Researcher: The target is a bacterial signal transduction histidine kinase dimerisation/phosphoacceptor domain-containing protein: MMTGISTEDPTDFMTPAEQQLQELQQQLVTLHQNLRTMRHTVNNHLAVIMAMAELSQRNPAQYARFSQMCLEKAPQITSAIAKFSEMMDAAVKLHKESENPPPA

The starting nanobody, numbered sequentially along its chain: QVQLQESGGGLVQAGGSLRLSCAVSGIIISNQNVYWYRQAPGKQRELVAIIWSDGSAEYADSAKGRFTISRDNTKNTVYLQMDNLKPEDTAVYYCNALIDDVFYWGQGTQVTVSS

The two are predicted to dock like this:
Amino acid sequence: MMTGISTEDPTDFMTPAEQQLQELQQQLVTLHQNLRTMRHTVNNHLAVIMAMAELSQRNPAQYARFSQMCLEKAPQITSAIAKFSEMMDAAVKLHKESENPPPA
Amino acid sequence: QVQLQESGGGLVQAGGSLRLSCAVSGIIISNQNVYWYRQAPGKQRELVAIIWSDGSAEYADSAKGRFTISRDNTKNTVYLQMDNLKPEDTAVYYCNALIDDVFYWGQGTQVTVSS
Repeated sequence: MMTGISTEDPTDFMTPAEQQLQELQQQLVTLHQNLRTMRHTVNNHLAVIMAMAELSQRNPAQYARFSQMCLEKAPQITSAIAKFSEMMDAAVKLHKESENPPPA
Repeated sequence: QVQLQESGGGLVQAGGSLRLSCAVSGIIISNQNVYWYRQAPGKQRELVAIIWSDGSAEYADSAKGRFTISRDNTKNTVYLQMDNLKPEDTAVYYCNALIDDVFYWGQGTQVTVSS
């Protein structure tokens, strides 16, 4: 029997379920990368804050720089966490929508 | 495996100079904050100098005007130039960095300043 079906790549005929699994796996990889980025950002800002706190302990002239650094870095920390939280919320919302598809 | 190795310590007379090196292996340090600490016998470890990832520096009051921290990215090394040394600078000097969320410390180099 001769068919018109010819494939050079087995993935060309993935089922909808296999395609969804691959997409979810890619989303998990992306979220993991974003988590790493958020963690590095937070830890870097905390390390800066701790170092400036140590420098300021014995020098009142350093108190203003320490305070300025805290005011600058703390919002950057909360922003990094919020950005990752928004990504997680979006991924959770999309998953809930895929579990309850519209009626056919 | 990240490693930090200090060198350049030794015995020097008051008023003299030493250049400490912190050689880093296992990672490129060009975008890292690097810290120099020291610990004298019987005292708590104290921060002496910082070089930020953008190349700017901060110093403890005890070091300002006498110490200069710098970075040579081609050698993956951070330096602490110590001038006009005083007996109170006698300590073990350590370099430190936060890399991939882990603080790495060197083993330290002894600086002894005689009066």

All structures and binding effects here are computed predictions, not experimental measurements.

What does W52L+E58S+Y59F do in the binder's CDR2?

Modeller: The variant is predicted to bind more tightly and becomes the parent sequence. L52 keeps the tryptophan's contact with target V48 but leaves M52. S58 hydrogen-bonds to target R65, replacing a salt bridge, and the F59 backbone gains a hydrogen bond to target Q62. Binder Y37 lets go of target E54. Since the substitutions come together, none can take the credit alone.

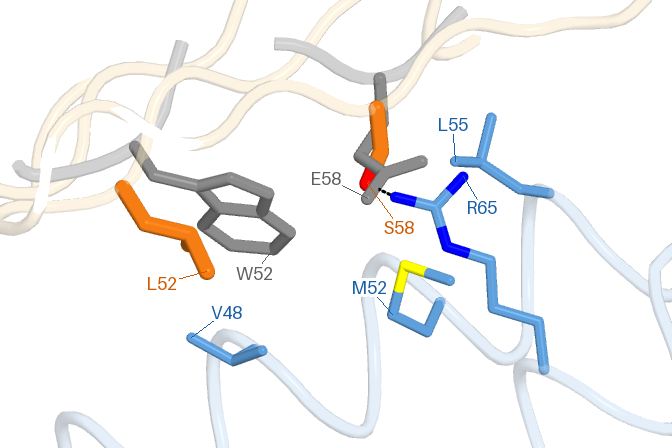
E58S and W52L near target V48, M52, L55 and R65, with old side chains gray, new ones orange and target residues blue. The close-ups each come from a single predicted structure, whose polar contacts are dashed; the text counts only contacts that most of the models share.

Researcher: What about S58R?

Modeller: The predicted effect is strongly negative, and no reliable pose emerges. The serine hydrogen-bonds to target R65, so an arginine here probably crowds that residue and repels its positive charge.

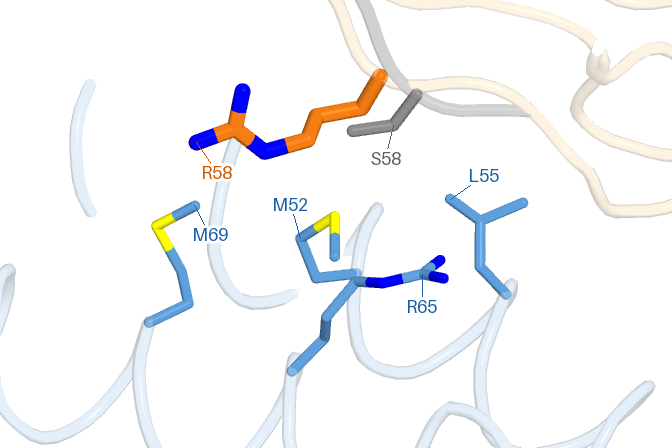
S58R beside target M52, L55, R65 and M69.

Researcher: And Y35G+S58L?

Modeller: This is expected to be a much weaker binder, with no dependable placement on the target. Glycine removes the CDR1 ring resting on target A51, while leucine cannot reproduce the serine's hydrogen bond to R65. Either loss could be responsible.

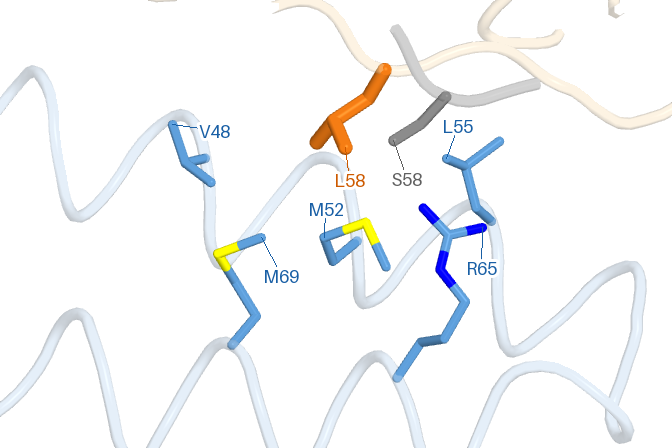
S58L with target V48, M52, L55, R65 and M69.

Researcher: How does N33V+D101Q fare?

Modeller: The modelled interaction gets much weaker, and the pose becomes uncertain. In the parent sequence, N33 only grazes target N44 and V48, whereas D101 in CDR3 forms a salt bridge with target R39 and hydrogen bonds to H40 and N43. Losing that charge is the likelier cause, though the valine may contribute.

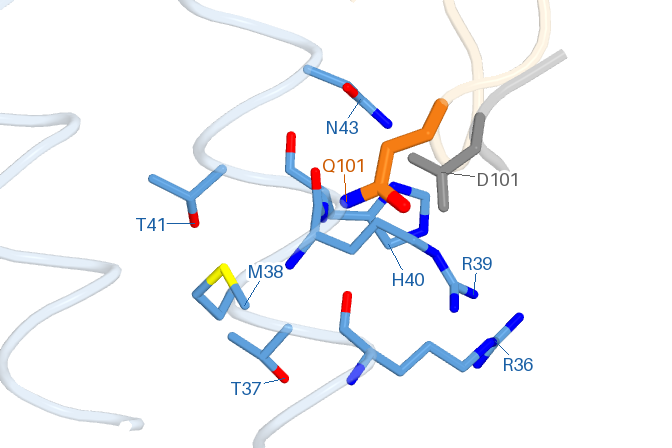
D101Q, laid onto the earlier design's pose, with target residues including R39, H40 and N43.

Researcher: What happens with Y35V+S58L+F103V?

Modeller: It is predicted to bind far more weakly, without a convincing pose. Valines replace the ring on target A51 and the CDR3 ring that brushes A47, and position 58 again loses its hydroxyl. Alanines offer little surface, so short binder side chains may fail to reach them.

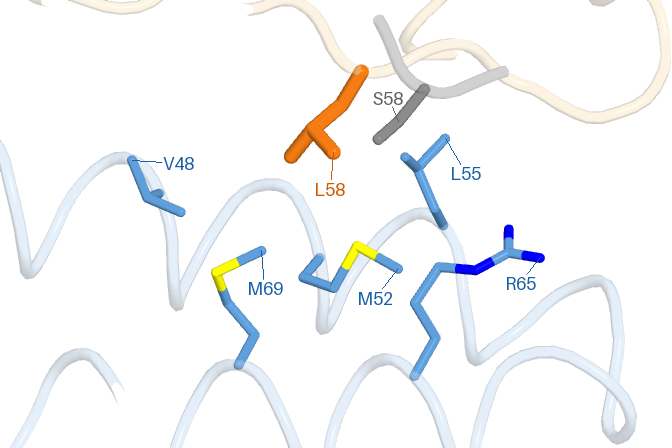
S58L among target V48, M52, L55, R65 and M69.

Researcher: And S56R?

Modeller: The modelled interaction gets stronger, and this becomes the parent sequence. S56 in CDR2 has no lasting contact, but the longer arginine reaches target E72 and forms a salt bridge. That pairing apparently outweighs the like charge of nearby target K73.

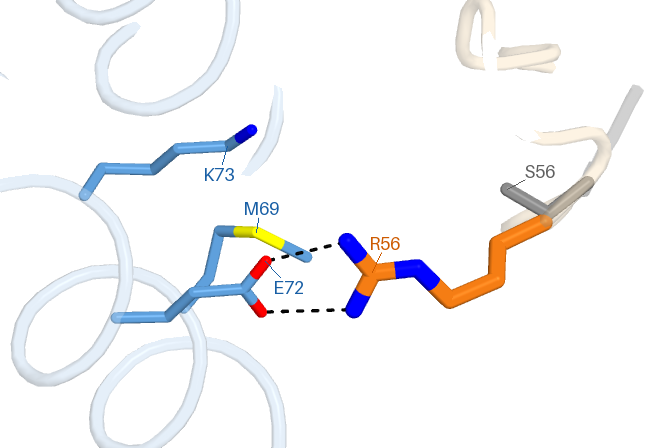
S56R with target M69, E72 and K73.

Researcher: What does Y35V+L52V+S58W do?

Modeller: The predicted effect is strongly negative, leaving no trustworthy pose. The valines shorten side chains that lie against target A51 and V48. Tryptophan puts a large ring where serine fits against target M52 and bonds to R65. Lost packing and crowding are both plausible.

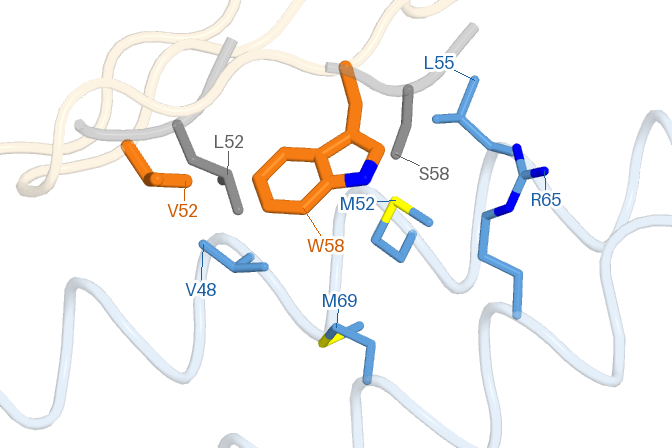
S58W and L52V near target V48, M52, L55, R65 and M69.

Researcher: How about R56H+S58V?

Modeller: A much weaker binder is expected, and its position is unresolved. Histidine is shorter than arginine and mostly neutral, so it probably cannot keep the salt bridge to target E72. Valine is close to serine in size but has no hydroxyl for target R65.

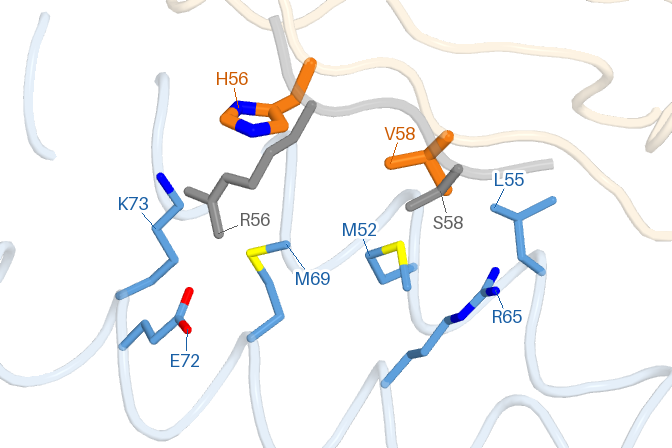
S58V and R56H with target M52, L55, R65, M69, E72 and K73.

Researcher: And I29S+S58D?

Modeller: Predicted binding is essentially unchanged, so the parent sequence stays. Position 29 in CDR1 makes no lasting contact with either side chain. D58 keeps the packing against target M52 and forms a salt bridge with R65, but the backbone hydrogen bonds from binder L47 to target E54 and binder A57 to target R65 disappear. The gains and losses may cancel.

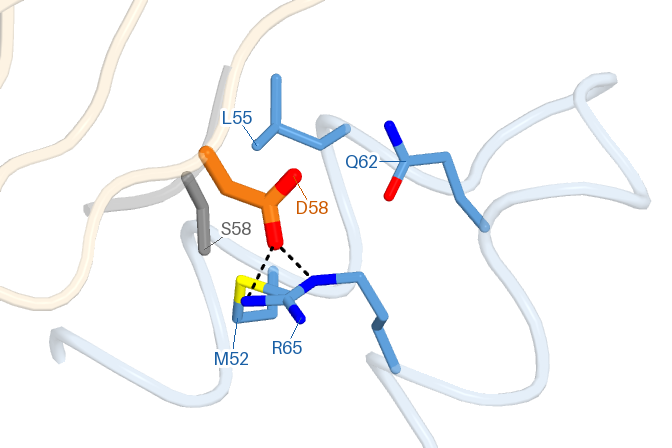
S58D beside target M52, L55, Q62 and R65.

Researcher: What comes of Y35F+S58I?

Modeller: This variant is predicted to bind more weakly. F35 extends the tyrosine's contact with target A51 to A47 and V48. I58 still touches target M52 but offers R65 no hydrogen bond, and binder L47 comes away from target E54. The lost polar contacts may cost more than the added packing returns.

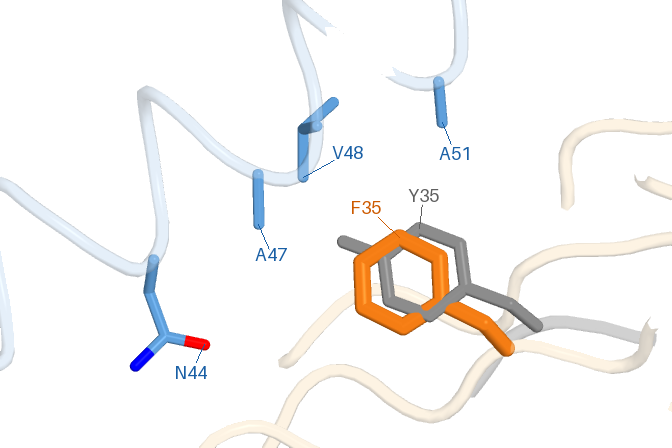
Y35F with target N44, A47, V48 and A51.

Researcher: What about I50K+D101P?

Modeller: The modelled interaction gets far weaker, and no pose is reliable. I50 in CDR2 lies against target A51 and L55, a nonpolar patch likely to resist a charged lysine. Proline removes the carboxylate that binds target R39 and N43, and may also distort CDR3.

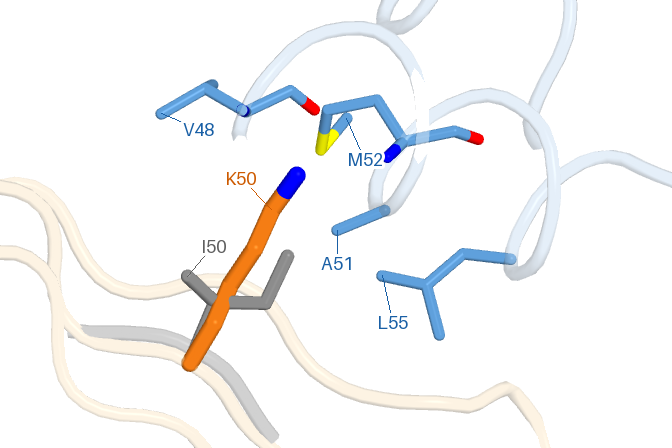
I50K, laid onto the earlier design's pose, near target V48, A51, M52 and L55.

Researcher: And Y35S+D101P?

Modeller: The predicted effect is again strongly negative, with no settled placement. A small polar serine replaces the ring on target A51, and the aspartate facing target R39 and N43 is gone. Both changes remove interface contacts, so their shares cannot be separated.

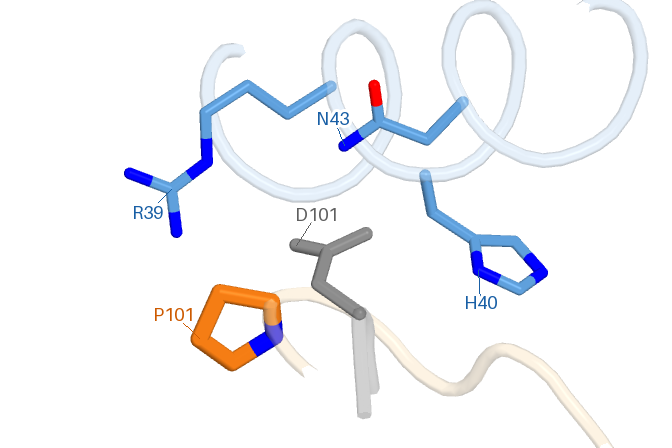
D101P with target R39, H40 and N43.

Researcher: How does Y35F+A57T fare?

Modeller: It is expected to be a stronger binder and is carried forward as the parent sequence. F35 covers target A47 as well as A51, a surface that plausibly suits a ring without a hydroxyl. T57 retains the alanine's backbone hydrogen bond to target R65. Framework Y37 regains its packing and hydrogen bond with target E54, although binder L47 loses its own bond there. Neither substitution is isolated, but the contrast with Y35F+S58I suggests that isoleucine was the liability in that pair.

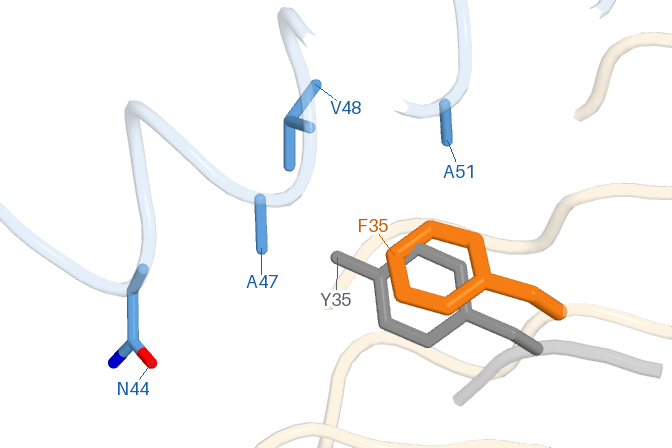
Y35F beside target N44, A47, V48 and A51.

Researcher: What does L52P+L98W+F103I do?

Modeller: It is predicted to bind much more weakly. P52 keeps the leucine's contact with target V48 but loses M69. In CDR3, W98 stays on target A47 while trading N43 for M50, and I103 no longer holds A47. Binder Y37 also releases target E54. New contacts, including a salt bridge from binder D54 to target K73, apparently do not compensate.

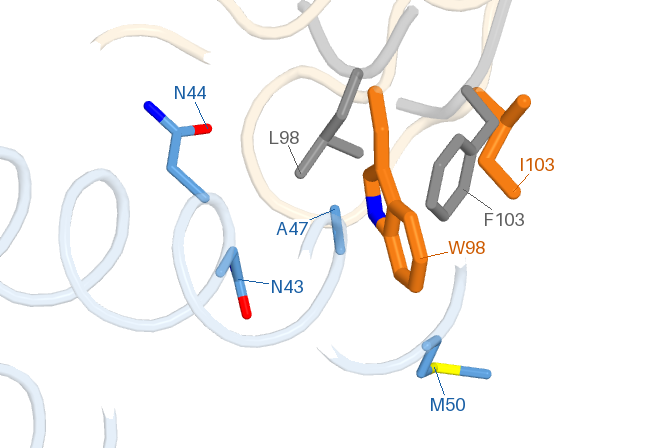
L98W and F103I near target N43, N44, A47 and M50.

Researcher: And G55D?

Modeller: The modelled interaction stays about the same, and the substitution is not kept. Neither glycine nor aspartate at this CDR2 position makes steady contact, so the new charge seems to have no partner.

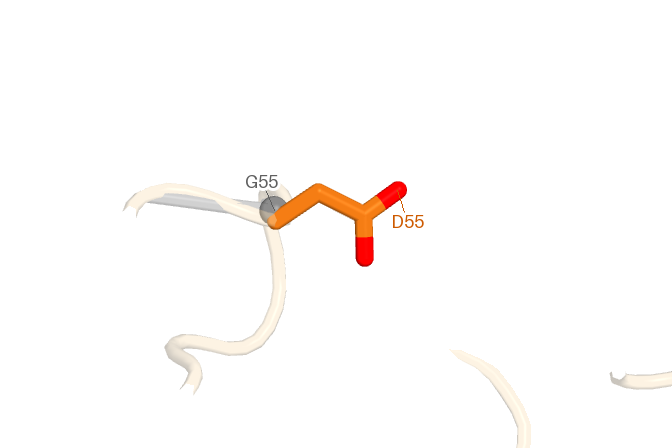
G55D, with no target residue close enough to be drawn.

Researcher: What about S53D?

Modeller: The predicted effect is neutral, leaving the parent sequence in place. Like the serine it replaces in CDR2, the aspartate forms no persistent contact with the target, which probably explains the indifference.

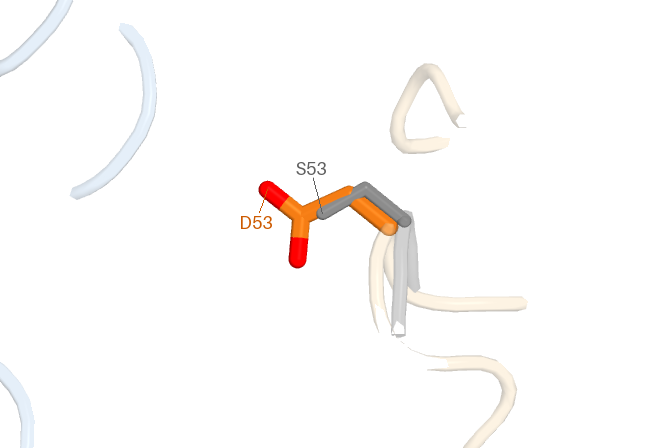
S53D, with no target residue near enough to be shown.

Researcher: Which design is best overall?

Modeller: The one carrying Y35F+W52L+S56R+A57T+E58S+Y59F. It is predicted to bind much more tightly than the starting nanobody, with moderate confidence in the modelled interface.

Its sequence is: QVQLQESGGGLVQAGGSLRLSCAVSGIIISNQNVFWYRQAPGKQRELVAIILSDGRTSFADSAKGRFTISRDNTKNTVYLQMDNLKPEDTAVYYCNALIDDVFYWGQGTQVTVSS

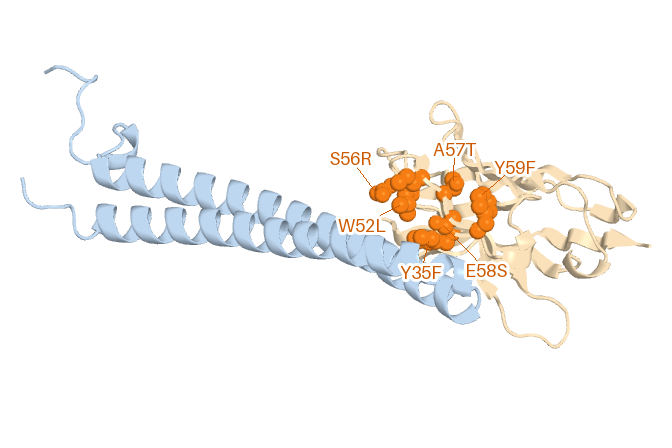
The whole final complex, with the target pale blue, the binder pale orange and side chains that differ from the start as orange spheres.

Researcher: What does this target want from a binder?

Modeller: The predictions favor nonpolar packing along its helical face, flanked by complementary charges. Binder F35, L47, I50 and L52 cover target A47, V48, A51, M52, L55 and M69, while L98 and F103 also meet A47. Position 35 appears to need an aromatic ring, although the smaller replacements always come with other substitutions.

Around that patch, the predictions favor an acid at binder 101 for target R39, H40 and N43, and arginine at binder 56 for target E72, the only gain traced to a single substitution. The framework takes part too, with Y37 on target E54 and E46 paired with target R58.

Binder position 58, beside target M52 and R65, does best with a small polar or acidic side chain. Serine and aspartate appear comparable, though the final serine shows only packing on M52. Arginine there is strongly disfavored, and every variant with a hydrophobic replacement is predicted to be weaker.

The predictions also argue against variants that put a charge at binder 50, proline at 52 or 101, or smaller side chains at 103, though none of these changes appears alone. Adding acids at 53 or 55, away from the target, brings no predicted benefit.